Scientist: The surface this nanobody covers combines helices, a strand edge and neighbouring loops on a type II toxin-antitoxin system RelE/ParE family toxin from Cystobacterineae.

The target is MNHAPLYTVEFYEEANGSSPVFKWMTEELSPAQRRVVTAALEELVAPMGPDIAGTEFGKNLGGGVIELRLRQDAAQLLKRVGKPPREPHPEDMGEEILLRIFFHPHGRKRALVLHGYDKGRNPSMRHQQQQIAIAEARRVRFKQREKQRDKRAGKPRGGK

The starting binder is AVQLQASGGGFVQPGGSLRLSCAASGFTFSDYDMGWFRQAPGKEREFVSYISSRGSLTYYADSVKGRFTISRDNSKNTVYLQMNSLRAEDTATYYCAKFLYGGIGVSPSDADYWGQGTQVTVSS

Modelled complex:
Amino acid sequence: MNHAPLYTVEFYEEANGSSPVFKWMTEELSPAQRRVVTAALEELVAPMGPDIAGTEFGKNLGGGVIELRLRQDAAQLLKRVGKPPREPHPEDMGEEILLRIFFHPHGRKRALVLHGYDKGRNPSMRHQQQQIAIAEARRVRFKQREKQRDKRAGKPRGGK
Amino acid sequence: AVQLQASGGGFVQPGGSLRLSCAASGFTFSDYDMGWFRQAPGKEREFVSYISSRGSLTYYADSVKGRFTISRDNSKNTVYLQMNSLRAEDTATYYCAKFLYGGIGVSPSDADYWGQGTQVTVSS
Repeated sequence: MNHAPLYTVEFYEEANGSSPVFKWMTEELSPAQRRVVTAALEELVAPMGPDIAGTEFGKNLGGGVIELRLRQDAAQLLKRVGKPPREPHPEDMGEEILLRIFFHPHGRKRALVLHGYDKGRNPSMRHQQQQIAIAEARRVRFKQREKQRDKRAGKPRGGK
Repeated sequence: AVQLQASGGGFVQPGGSLRLSCAASGFTFSDYDMGWFRQAPGKEREFVSYISSRGSLTYYADSVKGRFTISRDNSKNTVYLQMNSLRAEDTATYYCAKFLYGGIGVSPSDADYWGQGTQVTVSS
């Protein structure tokens, strides 16, 4: 069964245009972690959007935020998500992944990546709740900026 | 052998537009993330844009956001860079790149292979 048109994956930006999630992915994650996250975004989030919450990889947190759960050996994850490299990268063998990614499906097939963190580095429930709160706050700020952009463009926003 | 053939460069006035193309061969194009880098004389090669293997993830350097659009056509083994609202500081040789085994790449060291580049010159 071929997938329907894909969601476009976007990265949350602060008001000044910087993307903390993209910086985290490129500056803090190991190469194996980056490959797994990239593959999951492309092979799970893009084809499925909000429907990923019905799978082992996702959980609907409410409020328009979906948690993507990446756990296991990096090579096994790449295989399970349907994106094994043509030649397996040696680093992917044996590296354990325990990552959480938060995204917001919105608009016309768009999926906004709000936040991500390495649960393996700090597995506490308190830290997890702090990370969820960051994602939720970014979703709220995104909606506020969307309203402002629509006002400047003259778009109707249902009694705004 | 892997080959990346960038084309579409040229002379353009500020505010103008160009579309770069990069034809790929020698590898399974649809399996690899692709990108564009650029290098001005006397400067290091810098990241411009990234696109994932299926085209669902794109990213841009801050200096080009809103002006440049990366795309790909996997049936033609080609990646594109649409450049609008060009400025003098966009003057550079533009290189397409094939990234190692996937994952978002933003450093020249993330690239597996480079094209020969195409010159873009923005001048009044």

Numbering is sequential along each chain, with no antibody scheme. How do the two meet?

Colleague: The binder's CDR2 lies against target V9 and the acidic pair E42 and E43, while CDR3 reaches target F22, R34 and T38. All structures here, and all verdicts on whether binding rises, falls or holds, are computed rather than measured. Each step is compared with the best design so far.

Scientist: What does G103Y do in CDR3?

Colleague: It is predicted to be advantageous and is carried forward. Glycine only grazes target R35 and T38, whereas tyrosine rests against P31, R34 and R35. The proline and the arginine stems probably offer a good surface for a ring.

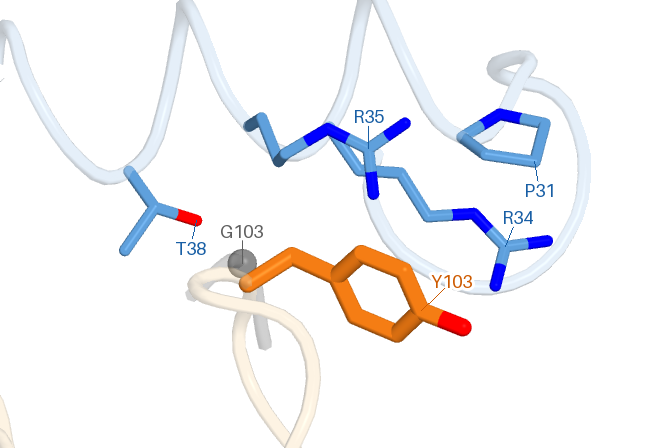
G103Y beside target P31, R34 and R35, with the old side chain gray, the new one orange and target residues blue. Throughout, dashed lines are the polar contacts of just the one model drawn; the description keeps to bonds found in a majority of the models.

Scientist: And G102Y/A111V, also in CDR3?

Colleague: That is a large predicted gain, and both mutations stay. Where glycine hardly reached the target, Y102 lies along its R35, T38, A39, E42 and E43, hydrogen bonding to E43. Binder position 111 has no lasting contact before or after, so the tyrosine is the likelier cause, though this step does not separate them.

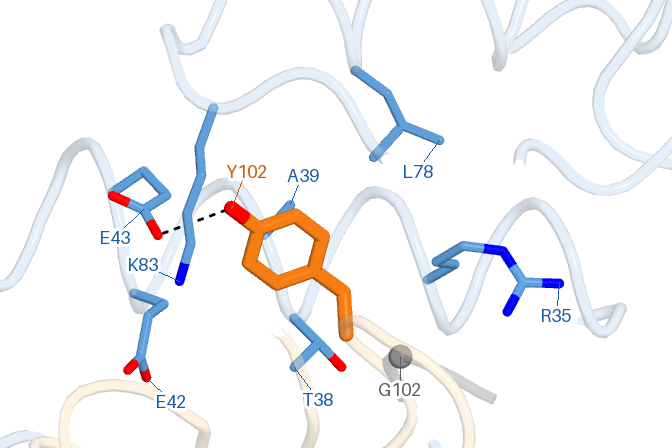
G102Y with target R35, T38, A39, E42 and E43.

Scientist: What about L100F/D110N in the same loop?

Colleague: Predicted binding is essentially unchanged, and the pair is not kept. F100 loosens the leucine's contact with target H89, and N110 gives up the salt bridge to target R34. Neither interaction appears essential.

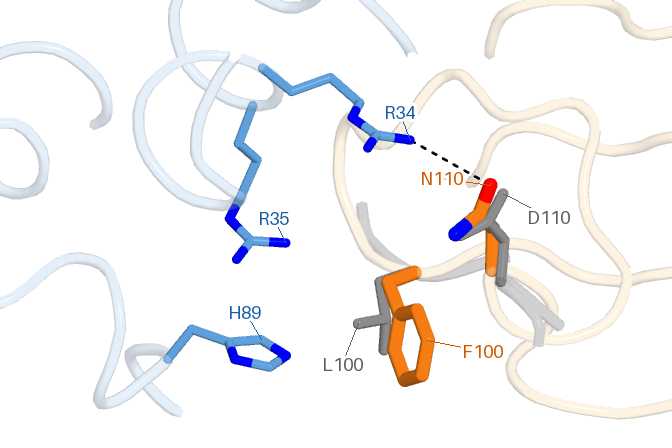
L100F/D110N with target R34, R35 and H89.

Scientist: How does Y101L fare?

Colleague: It comes out behind in the prediction. The tyrosine touches target R35, P85 and H89 and hydrogen bonds to the H89 backbone, while leucine meets only K83. It probably lacks the reach and polar tip to span helix and loop.

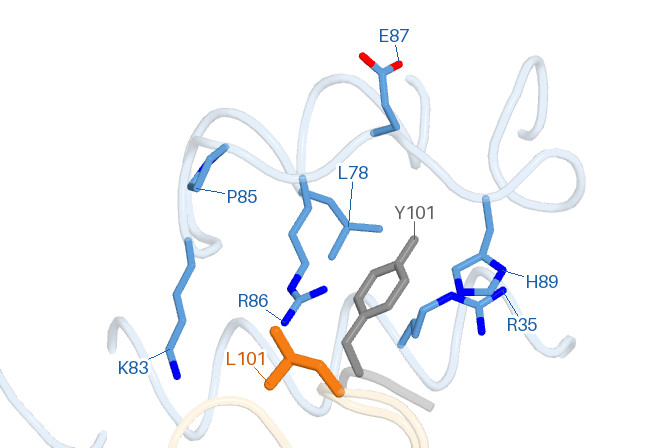
Y101L with target R35, K83, P85 and H89.

Scientist: What happens with S53K/S56V in CDR2?

Colleague: Predicted binding is improved, and both join the best design so far. K53 trades serine's hydrogen bond to target E42 for packing there and a salt bridge with E43. V56 also loses a hydrogen bond to E42, but keeps the backbone pairing with target V9 and nestles against L6, E42 and A46. Either charge matching or added nonpolar contact could be responsible.

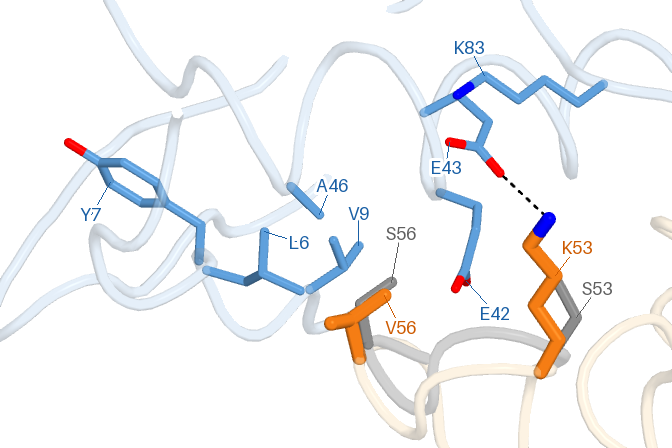
S53K/S56V with target L6, V9, E42, E43 and A46.

Scientist: And R54K/Y101A?

Colleague: The predicted loss is large. K54 keeps the salt bridge to target E43, but lacks arginine's bridge to E42 and its side-chain bond to that backbone. A101 abandons the target loop around P85 and scarcely reaches R35. Both may contribute.

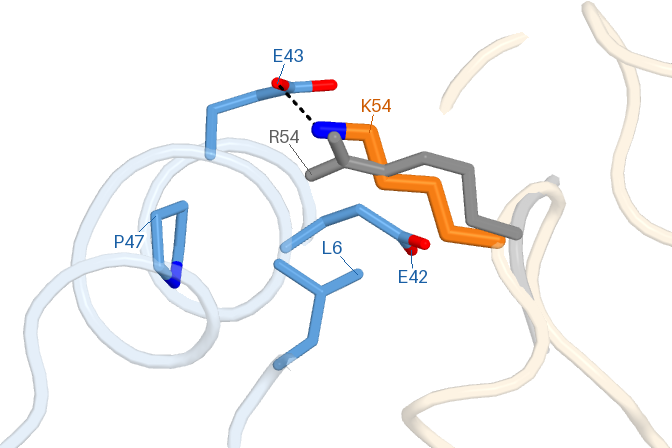
R54K with target L6, E42 and E43.

Scientist: What does K53H/R54N give?

Colleague: It is predicted to be damaging. Both new residues hydrogen bond to the target's acidic patch, but the salt bridges to E42 and E43 go, as does arginine's contact with L6. This suggests that the patch prefers positive charge to polarity alone.

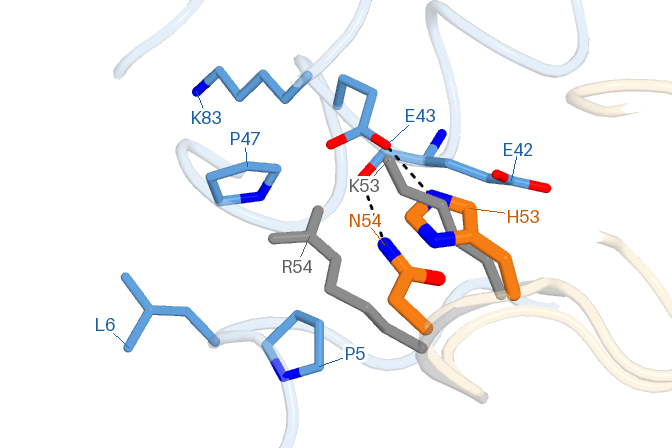
K53H/R54N with target L6, E42 and E43.

Scientist: How about T58H/Y102F?

Colleague: It falls far behind in the prediction. F102 still lies along the target helix, but without a hydroxyl it loses the hydrogen bonds to E43 and the K83 backbone. Binder position 58 loses only a faint touch on target F11. The hydroxyl is a plausible cause, although H58 may share the blame.

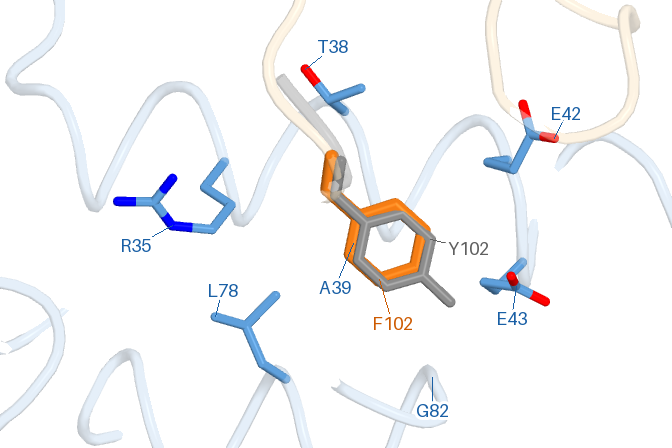
Y102F with target T38, A39, E42 and E43.

Scientist: And L100I/D110Y?

Colleague: Predicted binding is reduced. Binder position 100 remains marginal, while Y110 exchanges the salt bridge with target R34 for contact with P31. Losing that bridge was tolerated earlier, so the cause may be indirect: binder L57 and Y102 both lose their packing against target E42.

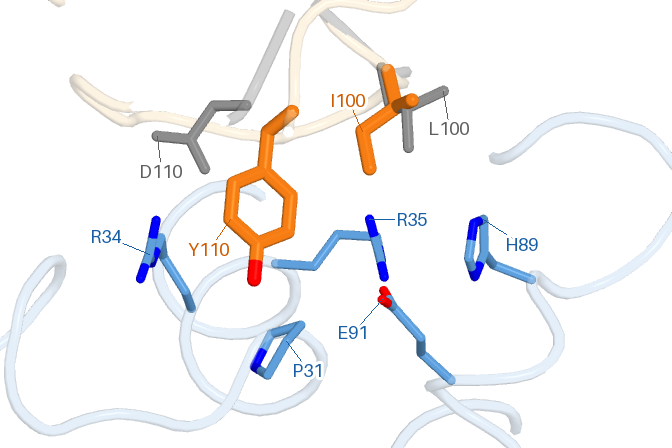
L100I/D110Y with target P31, R34, R35 and H89.

Scientist: What comes of Y102F/I104L?

Colleague: It is a predicted loss. F102 again lacks the hydrogen bonds to target E43 and K83. L104 stays on target F22 but shifts its packing from T38 to M25 and R34. This fits a useful hydroxyl at binder position 102, without isolating it.

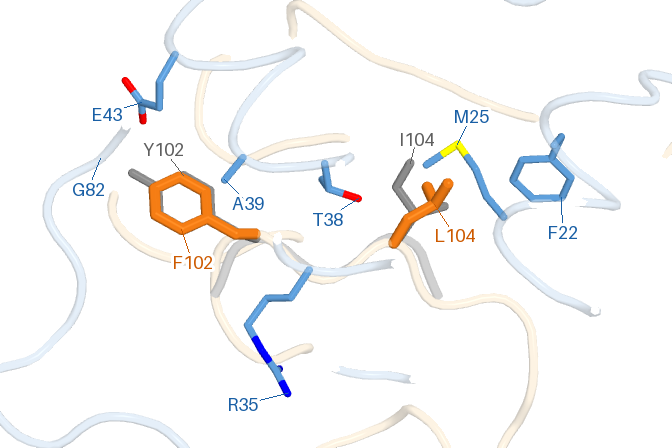
Y102F/I104L with target F22, M25, T38 and E43.

Scientist: What about Y103E alone?

Colleague: The mutation is predicted to be damaging. Glutamate forms salt bridges with target R34 and R35, but sacrifices the ring's packing against them and P31. Charged groups pay to shed water, which may be why the bridges do not compensate.

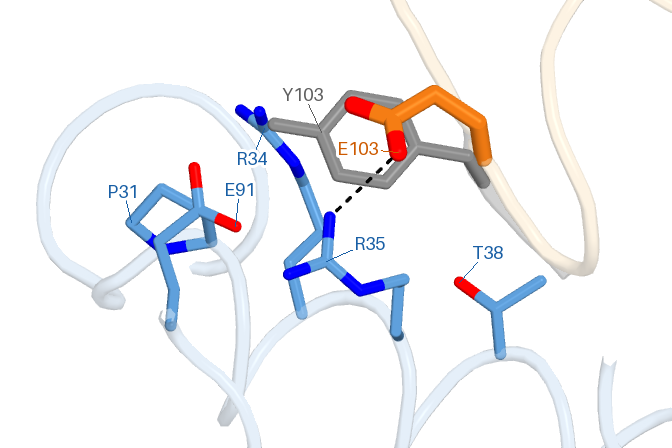
Y103E with target P31, R34 and R35.

Scientist: And L57T/Y102H?

Colleague: That pair comes out behind in the prediction. The shorter T57 touches target V9 and F11 but leaves L41 and E42. H102 still bonds to the target's K83 backbone, yet packs only against A39 and loses the bond to E43. Both seem to cover the helix less well.

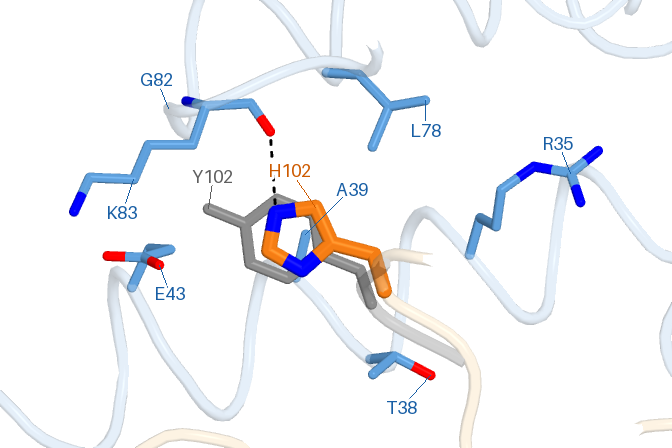
Y102H with target T38, A39, E43 and K83.

Scientist: How does Y102N do by itself?

Colleague: Predicted binding is sharply reduced. Asparagine merely brushes target R35 and T38, losing tyrosine's broad packing and its bonds to E43 and K83. A small polar group apparently cannot stand in for the ring and its hydroxyl.

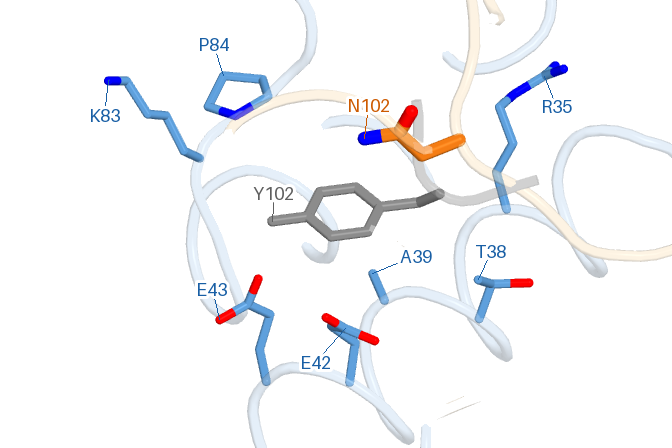
Y102N with target R35, T38, E43 and K83.

Scientist: What does L57I/V106T do?

Colleague: It is predicted to be tolerated, leaving the best design so far as it is. I57 preserves leucine's contacts with target V9, L41 and E42 and adds F11. T106 keeps target F22 but loses T26. Similar size probably explains the similar result.

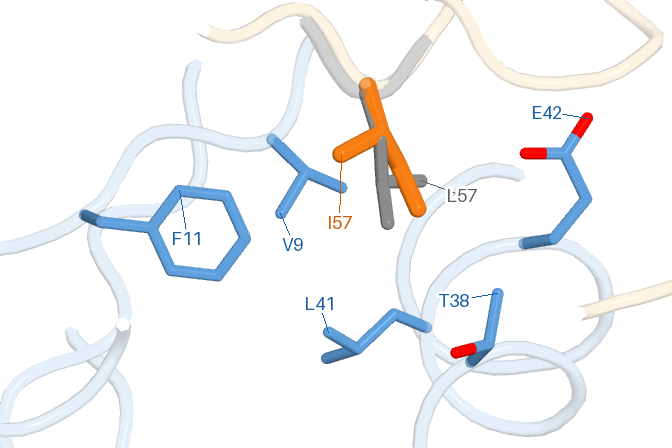
L57I with target V9, F11, L41 and E42.

Scientist: And Y101A/Y103N?

Colleague: This step is a predicted loss. A101 has no stable contact where tyrosine linked target R35 to the P85 loop. N103 leaves target P31 and only skims R34 and R35. The result agrees with the earlier single replacements of these rings.

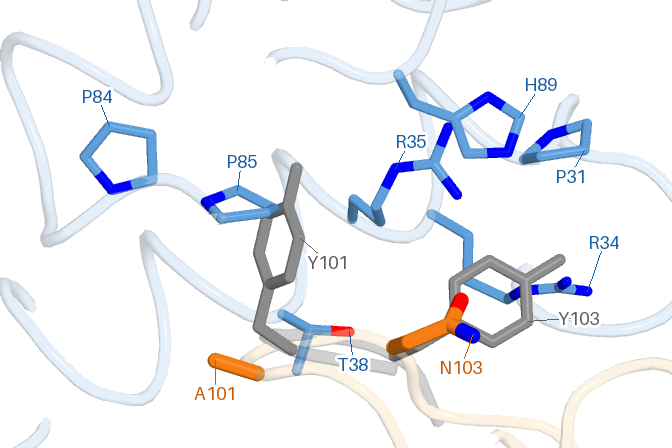
Y101A/Y103N with target P31, R34, R35 and P85.

Scientist: What about L57R/Y103D?

Colleague: It is predicted to be severely damaging. R57 keeps target V9 and L41 and gains a salt bridge to E42, while D103 bridges to target R35 but loses P31 and R34. Placing charge in leucine's partly nonpolar site and removing the ring may together outweigh those bridges.

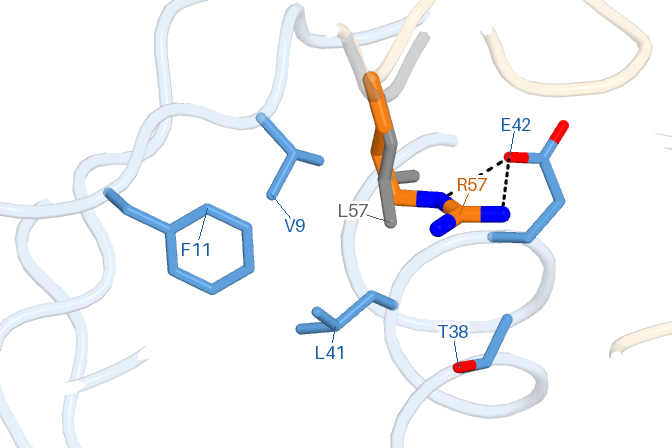
L57R with target V9, L41 and E42.

Scientist: How does I104H fare?

Colleague: It brings a large predicted loss. Isoleucine sits against target F22 and T38, with a backbone hydrogen bond to R34. Histidine touches F22 and M25 and hydrogen bonds to T38, but the R34 bond disappears, along with some contacts of binder D31, L57 and Y101. A polar ring probably fits this greasy patch poorly.

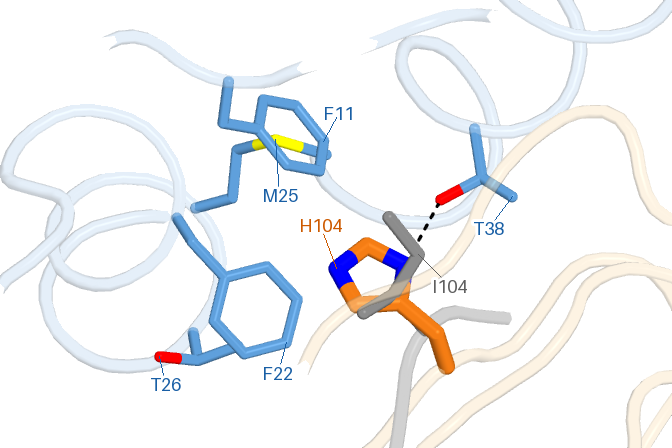
I104H with target F22, M25 and T38.

Scientist: Which design ranks highest overall?

Colleague: The one carrying S53K/S56V/G102Y/G103Y/A111V. Its predicted binding is far better than the starting binder's, and its interface is modelled with confidence.

Its sequence is AVQLQASGGGFVQPGGSLRLSCAASGFTFSDYDMGWFRQAPGKEREFVSYISKRGVLTYYADSVKGRFTISRDNSKNTVYLQMNSLRAEDTATYYCAKFLYYYIGVSPSDVDYWGQGTQVTVSS

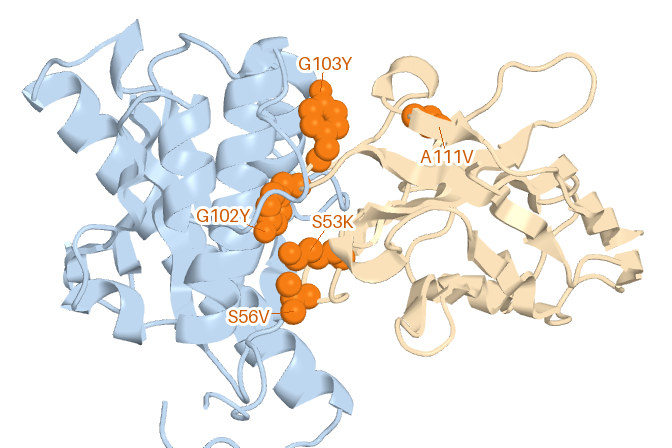
The final complex, with the target pale blue, the binder pale orange and side chains that differ from the start as orange spheres.

Scientist: So what does this target want from a binder?

Colleague: The predictions favor a run of tyrosines in CDR3. Y101 spans target R35 and the P85 loop, Y102 lies along the target helix and bonds to E43 and K83, and Y103 covers target P31, R34 and R35. Beside them, isoleucine at 104 suits target F22 and T38.

In CDR2, they favor positive K53 and R54 facing target E42 and E43, valine at 56, and leucine or isoleucine at 57, although that evidence comes from paired mutations. Binder positions 100, 106 and 110 appear to accept some conservative changes.

They argue against shrinking the tyrosines, putting histidine at 104, or trading the ring at 103 for an acid, even when new salt bridges form. Removing the hydroxyl at 102 or the positive charges at 53 and 54 is probably also best avoided.